The site on CaiE, a carnitine operon protein from Burkholderiales, posed a problem of mixed chemistry. Acidic and basic side chains lay among histidines and glycine-rich loops, so an antibody Fv had to cover exposed backbone while accommodating charges of both signs. All structures were modelled, and every effect on binding was judged from a predicted interface rather than measured.

Target sequence: MTCYELSGKRPCIDASSFVHESAVLIGDVHIGPGCYIGPCASLRGDFGRIEVGAGSNIQDCCVLHVAHGEFCRLEINSHIGHGAIVHGAHIGRDAMIGMNAVVMDGVEVGDTAIVGACAFLAGGATYSARHARNWSACARRTRAHAE

Starting Fv: VH: EVQLVQSGAEVKKPGASVKVSCKASGYTSLLYGIYWVRQAPGQGLEWIGEINAEFDEKNFNEKFKSRATLTVDTSTSTAYLELSSLRSEDTAVYYCARRTRRMYWGQGTLVTVSS VL: DIQMTQSPSSLSASVGDRVTITCKASQNIYSYLAWFQQKPGKAPKGLIRSSSYLFSGVPSRFSGSGSGTDFTLTISSLQPEDFATYYCQQYYSDTRTFGQGTKVEIK

Structure prediction before any mutation:
């Protein structure tokens, strides 16, 4: 794994977690116990803080980034599917983010929610456990209500 | 929406302990981290410490480290601050706050320490 | 601990005035600086994070600037609801610290 210090912050990784050698972690990144960080994942905590909760799984080629002074937070046992982009969002415990999904700033994905592959989650929206998205159904102006 | 509701006012004698609760609603997880701030009458804000149960992380202002205990009960979505060996200078309003994308504050709990 | 020093400790201003408050850190905190507003008897309210980025819902008349050790909060045109005490806070270190506060009073 390749870790970089930036602005006086360096990645903090629990000893029980696996981070693939091709993953890149930069700055204010915290990895909890029992996590898996897959090949070519990029976690960049340069503008804000990235927190990965215990038991979380971040698959190949995922990108986690965050806006200035914000958090990108994955709760316990979250799953981020291959190639997904999670930008300044909150992913609930046991939630699943489908492959190549794009989760934008301020999105809150509820506990146990399942986000379909290639879904686009527009900034600021909240998605509950009863909410499922697929790439063909996710319009930019469509907003799910909590159920 | 997240709401933080704190326990009611307390009156204590010097040397006693106090335990202030902070219950989260809306989003039931306290895994975002909770921090505690106090404000003595007519004074500024003073950071006490923080707890992030998700990472087993606790950080304390050194001034309080030997007397303060921070805990979280995830089953009830409630955080607690316990402050022991109370002194009259511990008289203050105690606030909990939640570290999320937005800043959420509890309503405050007045703790009065008098002999 | 990182000491945060605000100036001035109080000021009087009229509605419509431009108000500037400064905050100095005892060491480099990069841009890990927040500003809070507090009215009497109320909990604090977040205004600015990361030196210059407004929290959601904060009016655009509020702005922040600075990095390193010197930071500024500006209210471009003071409104009646802006009479309050303002605090800076560093969150660079694990031991957060507040400035002593600046009280903004109506003239």
């Amino acid at each position: 794994m390749t870790c970089y210090e930036l602005s006086g912050k360096r990645p903090c990784i629990d000893a029980s977690s696996f981070v693939h050698e091709s993953a890149v972690l930069i700055g204010d990144v915290h990895i909890g116990p029992g996590c898996y960080i897959g090949p070519c994942a990029s976690l960049r905590g340069d503008f804000g803080r990235i927190e990965v909760g215990a038991g979380s799984n971040i698959q190949d080629c995922c990108v986690l980034h965050v806006a200035h002074g914000e958090f990108c937070r994955l709760e316990i046992n979250s799953h981020i599917g291959h190639g997904a982009i999670v930008h300044g969002a909150h992913i609930g415990r046991d939630a699943m983010i489908g492959m190549n999904a794009v989760v934008m700033d301020g999105v809150e994905v509820g506990d146990t929610a399942i986000v379909g592959a290639c879904a686009f989650l527009a900034g600021g929206a909240t998605y509950s456990a009863r909410h499922a998205r697929n790439w063909s159904a996710c319009a930019r102006r469509t907003r799910a209500h909590a159920e | 929406e997240v709401q933080l509701v704190q326990s009611g006012a307390e009156v204590k004698k010097p040397g006693a302990s106090v335990k202030v609760s902070c219950k989260a609603s809306g989003y039931t997880s306290l895994l975002y981290g909770i921090y505690w701030v106090r404000q003595a009458p007519g004074q500024g804000l003073e950071w006490i410490g923080e707890i992030n149960a998700e990472f087993d992380e606790k950080n304390f202002n050194e001034k309080f480290k030997s007397r303060a205990t921070l805990t979280v009960d995830t089953s009830t979505s409630t955080a607690y601050l316990e402050l022991s060996s109370l002194r009259s200078e511990d008289t203050a309003v105690y606030y909990c706050a939640r570290r999320t994308r937005r800043m959420y504050w509890g309503q405050g709990t007045l703790v009065t320490v008098s002999s | 601990d990182i000491q945060m020093t605000q100036s001035p400790s109080s000021l009087s201003a009229s509605v419509g005035d431009r108000v500037t408050i400064t905050c100095k850190a005892s060491q480099n905190i990069y841009s890990y600086l927040a500003w809070f507003q507090q009215k009497p008897g109320k909990a604090p309210k977040g205004l600015i994070r990361s030196s210059s980025y407004l929290f959601s819902g904060v009016p655009s008349r509020f702005s922040g600037s600075g990095s390193g050790t010197d930071f500024t909060l500006t209210i471009s045109s003071l409104q009646p609801e802006d009479f309050a005490t303002y605090y800076c806070q560093q969150y660079y270190s694990d031991t957060r610290t507040f400035g002593q506060g600046t009280k903004v009073e109506i003239k």

Residues were numbered sequentially along each chain, not by an antibody convention.

## Heavy-chain E54L, R99E and R101F

Together, heavy-chain E54L, R99E and R101F were predicted to strengthen binding, and this mutant became the working design. Glu54 had lain near target Glu75, and Arg99 near target Arg49, both like-charge pairings. Leu54 instead packed against target Gly53, Arg73 and Glu75, and Glu99 against target Phe71. Phe101 gave up its predecessor's contact with target Glu70 and covered Gly88, Ala89, His90, Gly106 and Glu108. Less repulsion and broader packing probably both helped, although no substitution was isolated.

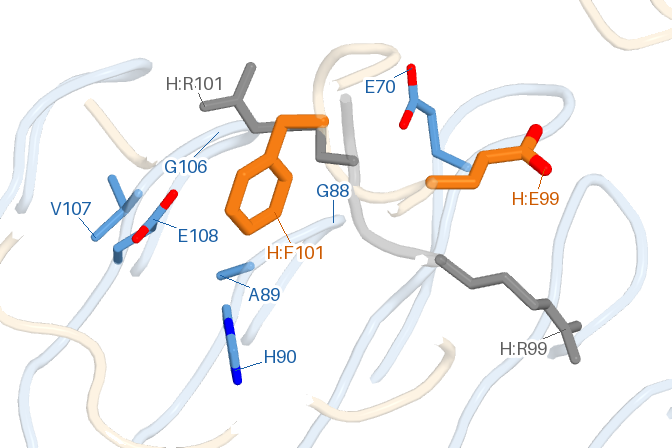
Heavy-chain R101F and R99E with target Glu70, Gly88, His90 and Gly106; old side chains are gray, new ones orange and target residues blue. Here and below, any dashes link polar atoms that lie close in one sampled model; only those that persist from model to model count as bonds in the text.

## Heavy-chain Y32Q with light-chain Y53K and Y92L

Combining heavy-chain Y32Q with light-chain Y53K and Y92L gave a large predicted loss. In the working design, the three tyrosines had respectively packed against target Arg73 and Glu75, hydrogen-bonded to His68, and rested on Lys9. The mutant could not be placed reliably, leaving its contacts unknown.

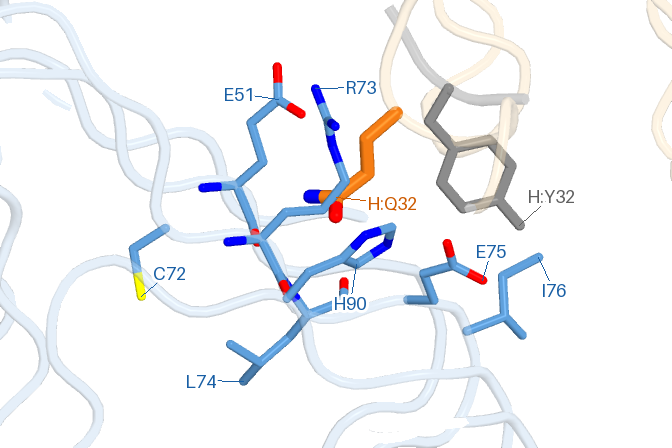
Heavy-chain Y32Q, overlaid on the earlier pose, near target Arg73, Glu75 and His90.

## Light-chain Y30F

Light-chain Y30F made a much poorer predicted binder. Only a hydroxyl was removed from this CDR-L1 residue, and the phenylalanine lay against target Ser7 and Gly8 just as the tyrosine had. The contacts did not explain the loss.

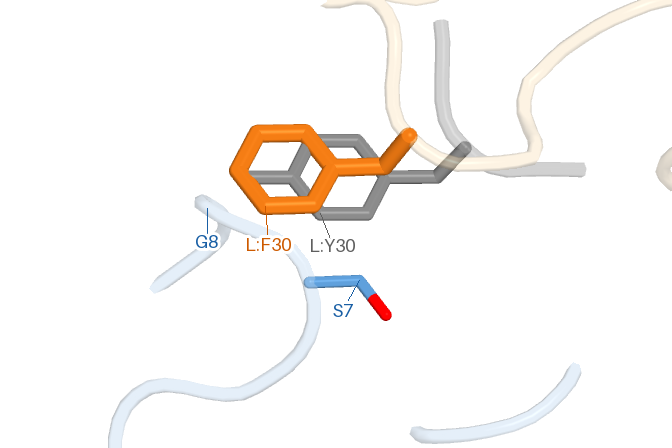
Light-chain Y30F beside target Ser7 and Gly8.

## Heavy-chain F55Y

Heavy-chain F55Y was predicted to weaken binding sharply. Phe55, in CDR-H2, had nestled against target His30, Gly32, Glu51 and Val52, whereas the mutant had no dependable pose. The added hydroxyl may have been too bulky or too polar for this patch.

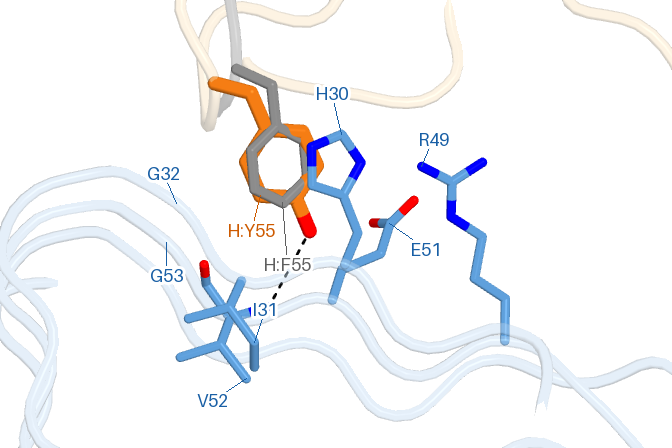
Heavy-chain F55Y with target His30, Gly32, Glu51 and Val52.

## Heavy-chain S29G

Heavy-chain S29G yielded a predicted gain and was carried forward. Ser29 had only grazed target Asp111, Gly29 made no persistent contact, and nearby Tyr27 lost its packing on target Thr126. No new interaction accounted for the gain, although glycine may have let CDR-H1 adopt a more comfortable backbone conformation.

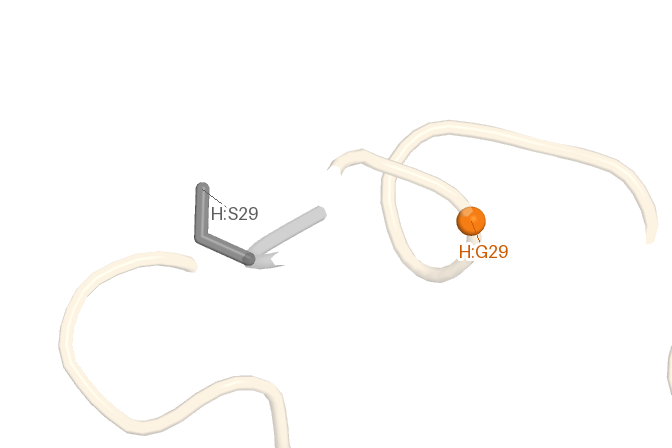
Heavy-chain S29G, with the old binder overlaid on the new pose and no target residue close enough to draw.

## Light-chain S31R

With light-chain S31R, the Fv was less likely to bind, by the model. Ser31 had made no lasting contact, and the arginine merely brushed target Phe47. Heavy-chain Glu57 gained a salt bridge to target Arg49, so the contacts offered no clear reason for the decline.

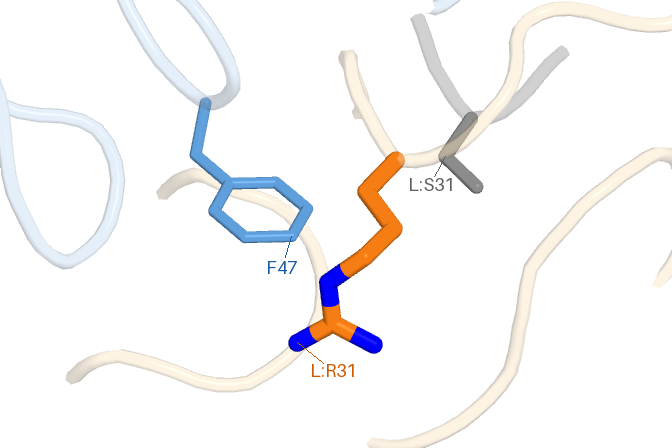
Light-chain S31R near target Phe47.

## Heavy-chain Y27S with light-chain Y32W and Y92P

Heavy-chain Y27S with light-chain Y32W and Y92P was predicted to weaken binding greatly, and no reliable pose emerged. Heavy-chain Tyr27 had scarcely reached target His90, but both light-chain tyrosines had packed on target Lys9. Tyr92 had also hydrogen-bonded to the backbone of target Gly8 and, through its own backbone, to Lys9. Proline, which is rigid and lacks an amide hydrogen, may have disturbed this arrangement, as may the larger tryptophan.

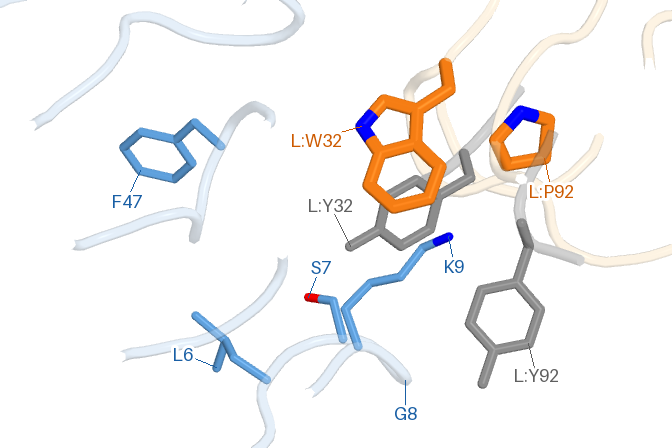
Light-chain Y92P and Y32W with target Ser7, Gly8 and Lys9.

## Heavy-chain Y32M and L54N with light-chain Y92T

The mutant carrying heavy-chain Y32M and L54N and light-chain Y92T was a poorer predicted binder. Its pose shifted, with Met32 moving from target Arg73 to Glu75 and Ile76, and Thr92 leaving target Gly8 and Lys9 for Arg49. Asn54 hydrogen-bonded to target Ala54, Glu75 and Ile76, but heavy-chain Asn52 and Glu57 lost their bonds to target Glu51 and His30. The new polar contacts apparently did not compensate for those displaced.

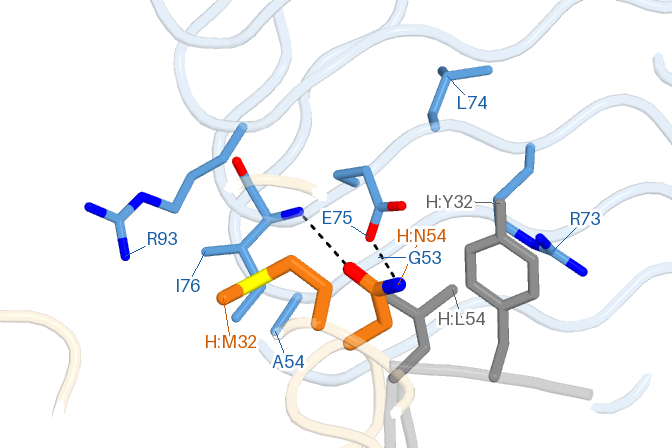
Heavy-chain L54N and Y32M with target Gly53, Ala54, Arg73, Glu75 and Ile76.

## Heavy-chain K58E with light-chain Y30D

Pairing heavy-chain K58E with light-chain Y30D produced a predicted loss. Position 58 had no stable contact in either form. Asp30 traded the tyrosine's packing on target Ser7 and Gly8 for a salt bridge to Lys9. The pose moved, separating the heavy chain from its hydrogen-bond partners, target Glu51 and His30, which may have outweighed the new charge pair.

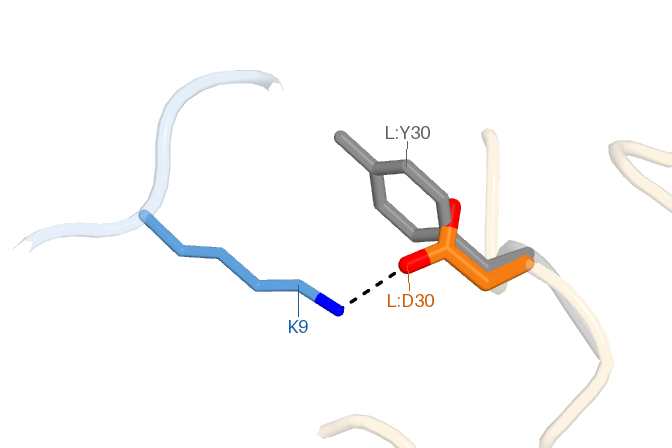
Light-chain Y30D near target Lys9, with the old binder overlaid on the new pose.

## Heavy-chain F55R with light-chain Y30F and Y53F

Heavy-chain F55R with light-chain Y30F and Y53F was predicted to weaken binding. Arg55 formed a salt bridge to target Glu51 and a hydrogen bond to His30, but lacked the ring's packing on Gly32 and Val52. Phe53 lost the hydrogen bond to target His68, and Phe30 retained only target Ser7. The decline was smaller than with Y30F alone, suggesting that the effects were not simply additive.

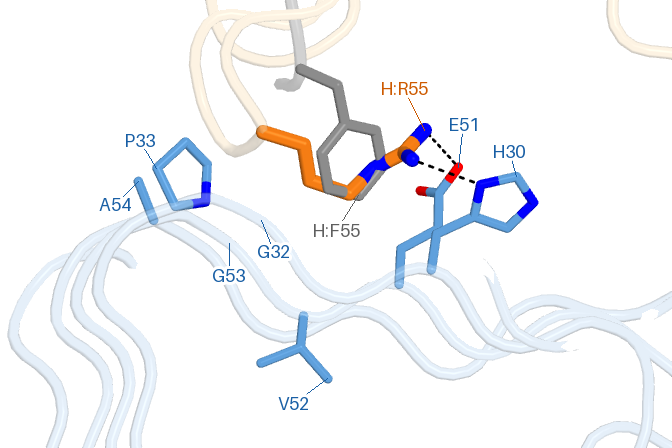
Heavy-chain F55R with target His30, Gly32, Glu51 and Val52.

## Heavy-chain Y32N and N52W

Heavy-chain Y32N and N52W left the Fv far less likely to bind, by the model. Tyr32 had rested on target Arg73, and Asn52 had hydrogen-bonded to target Glu51. Shrinking one side chain and enlarging the other plausibly upset both interactions, but the pose was too uncertain to show this.

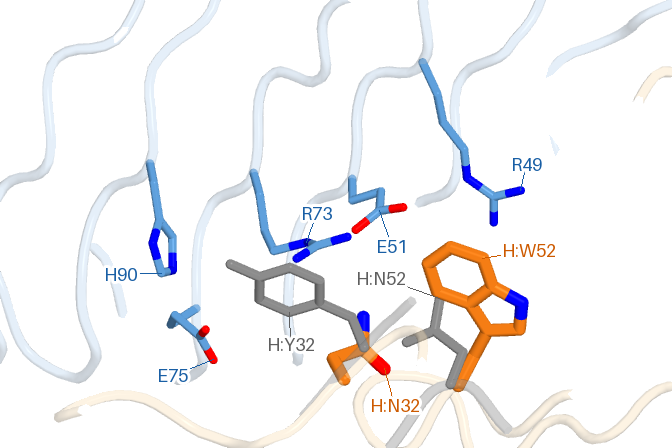
Heavy-chain Y32N and N52W with target Glu51, Arg73 and Glu75.

## Heavy-chain L31M and L54I with light-chain Y53R

A predicted loss followed from heavy-chain L31M and L54I with light-chain Y53R. Met31 reached target Glu75, where Leu31 had made no consistent contact, while Ile54 kept target Gly53 and Glu75 but lost Arg73. Arg53 packed on target Glu70 instead of bonding to His68. The heavy-chain hydrogen bonds to target Glu51 and His30 also disappeared, so the cost may have been spread across the interface.

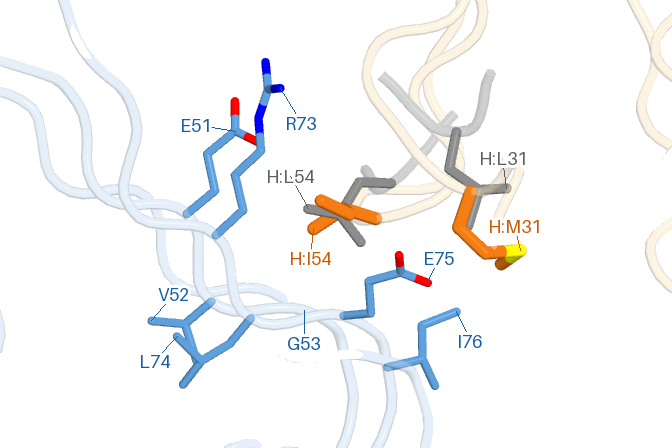
Heavy-chain L54I and L31M with target Gly53, Arg73 and Glu75.

## Heavy-chain F55R with light-chain R49G and Y53G

Heavy-chain F55R with light-chain R49G and Y53G made a far poorer predicted binder. Arg55 again paired with target Glu51, but also approached the like charge of target Arg49. Light-chain Arg49, a framework residue, had formed a salt bridge to target Glu70 and hydrogen bonds to the backbone of His68 and Gly69. The glycines hardly touched this loop, and losing that hold probably contributed to the larger decline.

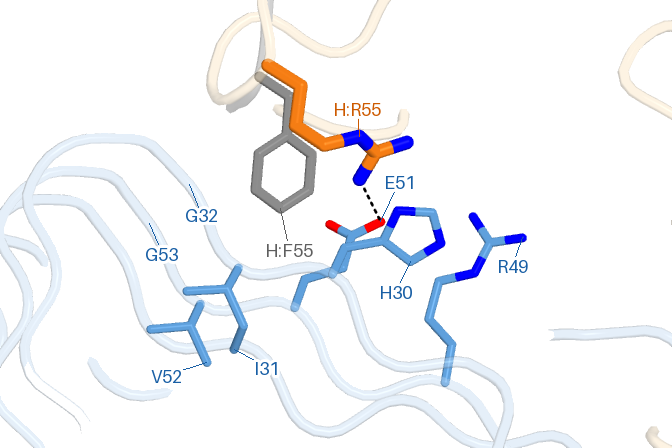
Heavy-chain F55R with target His30, Arg49 and Glu51.

## Heavy-chain Y32R and N52T with light-chain Y92W

The combination of heavy-chain Y32R and N52T with light-chain Y92W was predicted to weaken binding severely. The original residues had respectively engaged target Arg73, Glu51 and the Gly8–Lys9 segment. An arginine near target Arg73 could have been repelled, but without a trustworthy pose the cause remained open.

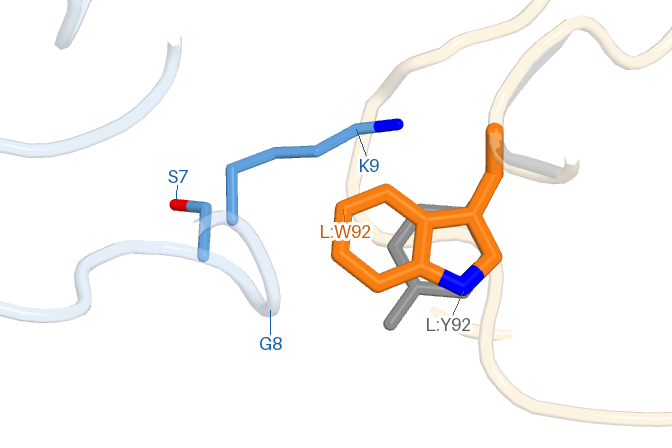
Light-chain Y92W, overlaid on the earlier pose, near target Ser7, Gly8 and Lys9.

## Heavy-chain R102K with light-chain Y92H

Heavy-chain R102K with light-chain Y92H made a better predicted binder, which became the working design. Neither residue at position 102 contacted the target consistently. His92 preserved the packing on target Gly8 and Lys9 and the backbone bond to Lys9, while its other hydrogen bond moved from the backbone of Gly8 to that of Ser7. The compact polar ring may have suited this loop, although an indirect effect of Lys102 could not be excluded.

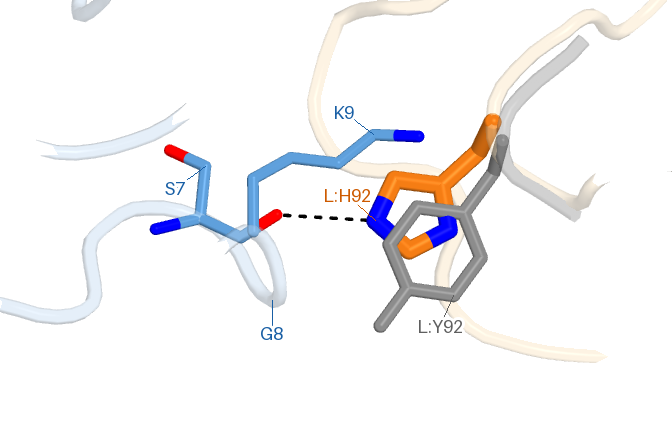
Light-chain Y92H with target Ser7, Gly8 and Lys9.

## Heavy-chain Y32V and N52G

Heavy-chain Y32V and N52G caused a large predicted loss. Val32 still touched target Arg73 but no longer Glu75, and Gly52 gave up the hydrogen bond to target Glu51. Heavy-chain Glu57 also lost its bond to target His30, and Phe101 its contact with target Gly88, suggesting that the smaller residues loosened the surrounding interface.

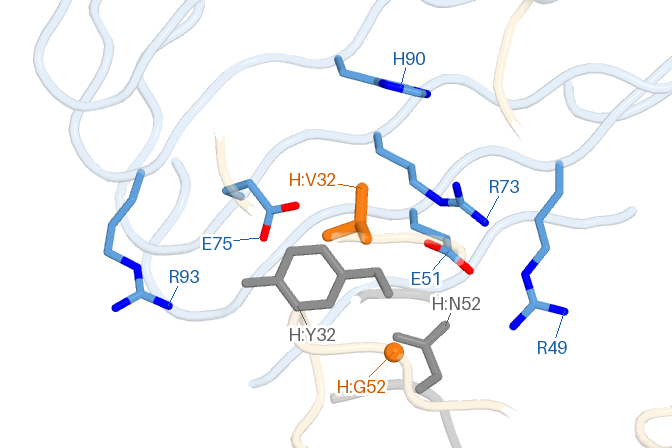
Heavy-chain Y32V and N52G with target Glu51, Arg73 and Glu75.

## The final design and the site's preferences

The best design carried heavy-chain S29G, E54L, R99E, R101F and R102K and light-chain Y92H. It was a far better predicted binder than the starting Fv, with a moderately confident modelled interface.

Final Fv: VH: EVQLVQSGAEVKKPGASVKVSCKASGYTGLLYGIYWVRQAPGQGLEWIGEINALFDEKNFNEKFKSRATLTVDTSTSTAYLELSSLRSEDTAVYYCARETFKMYWGQGTLVTVSS VL: DIQMTQSPSSLSASVGDRVTITCKASQNIYSYLAWFQQKPGKAPKGLIRSSSYLFSGVPSRFSGSGSGTDFTLTISSLQPEDFATYYCQQYHSDTRTFGQGTKVEIK

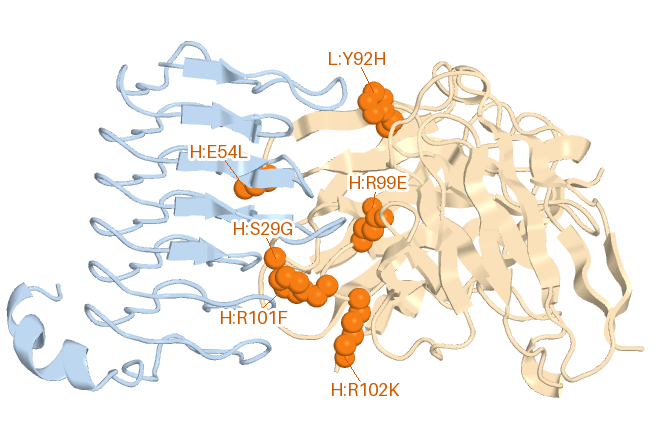
The final complex, with the target pale blue, the binder pale orange and the side chains changed from the start as orange spheres.

On the heavy chain, the predictions favored phenylalanine at 55 against target His30, Gly32 and Val52, and glycine at 29. They also favored, as a set, leucine at 54 beside target Glu75, glutamate at 99 beside Phe71, and phenylalanine at 101 over Gly88, Ala89, His90 and Gly106. Tyr32 packed on target Arg73 and Glu75, while Asn52 and Glu57 supplied hydrogen bonds to target Glu51 and His30. Every mutant altering Tyr32 or Asn52 fared worse, although neither was changed alone.

On the light chain, the predictions favored Tyr30, Tyr32 and a compact hydrogen-bonding ring at 92 along target Ser7 to Lys9, with Arg49 and Tyr53 holding target His68 to Glu70. Of these, only Tyr30 was tested singly.

The predictions disfavored like-charge pairings, arginine at light-chain 31, and even adding a hydroxyl at heavy-chain 55 or removing one at light-chain 30. They also argued against exchanging aromatic packing for salt bridges, since the mutants that did so were all poorer predicted binders.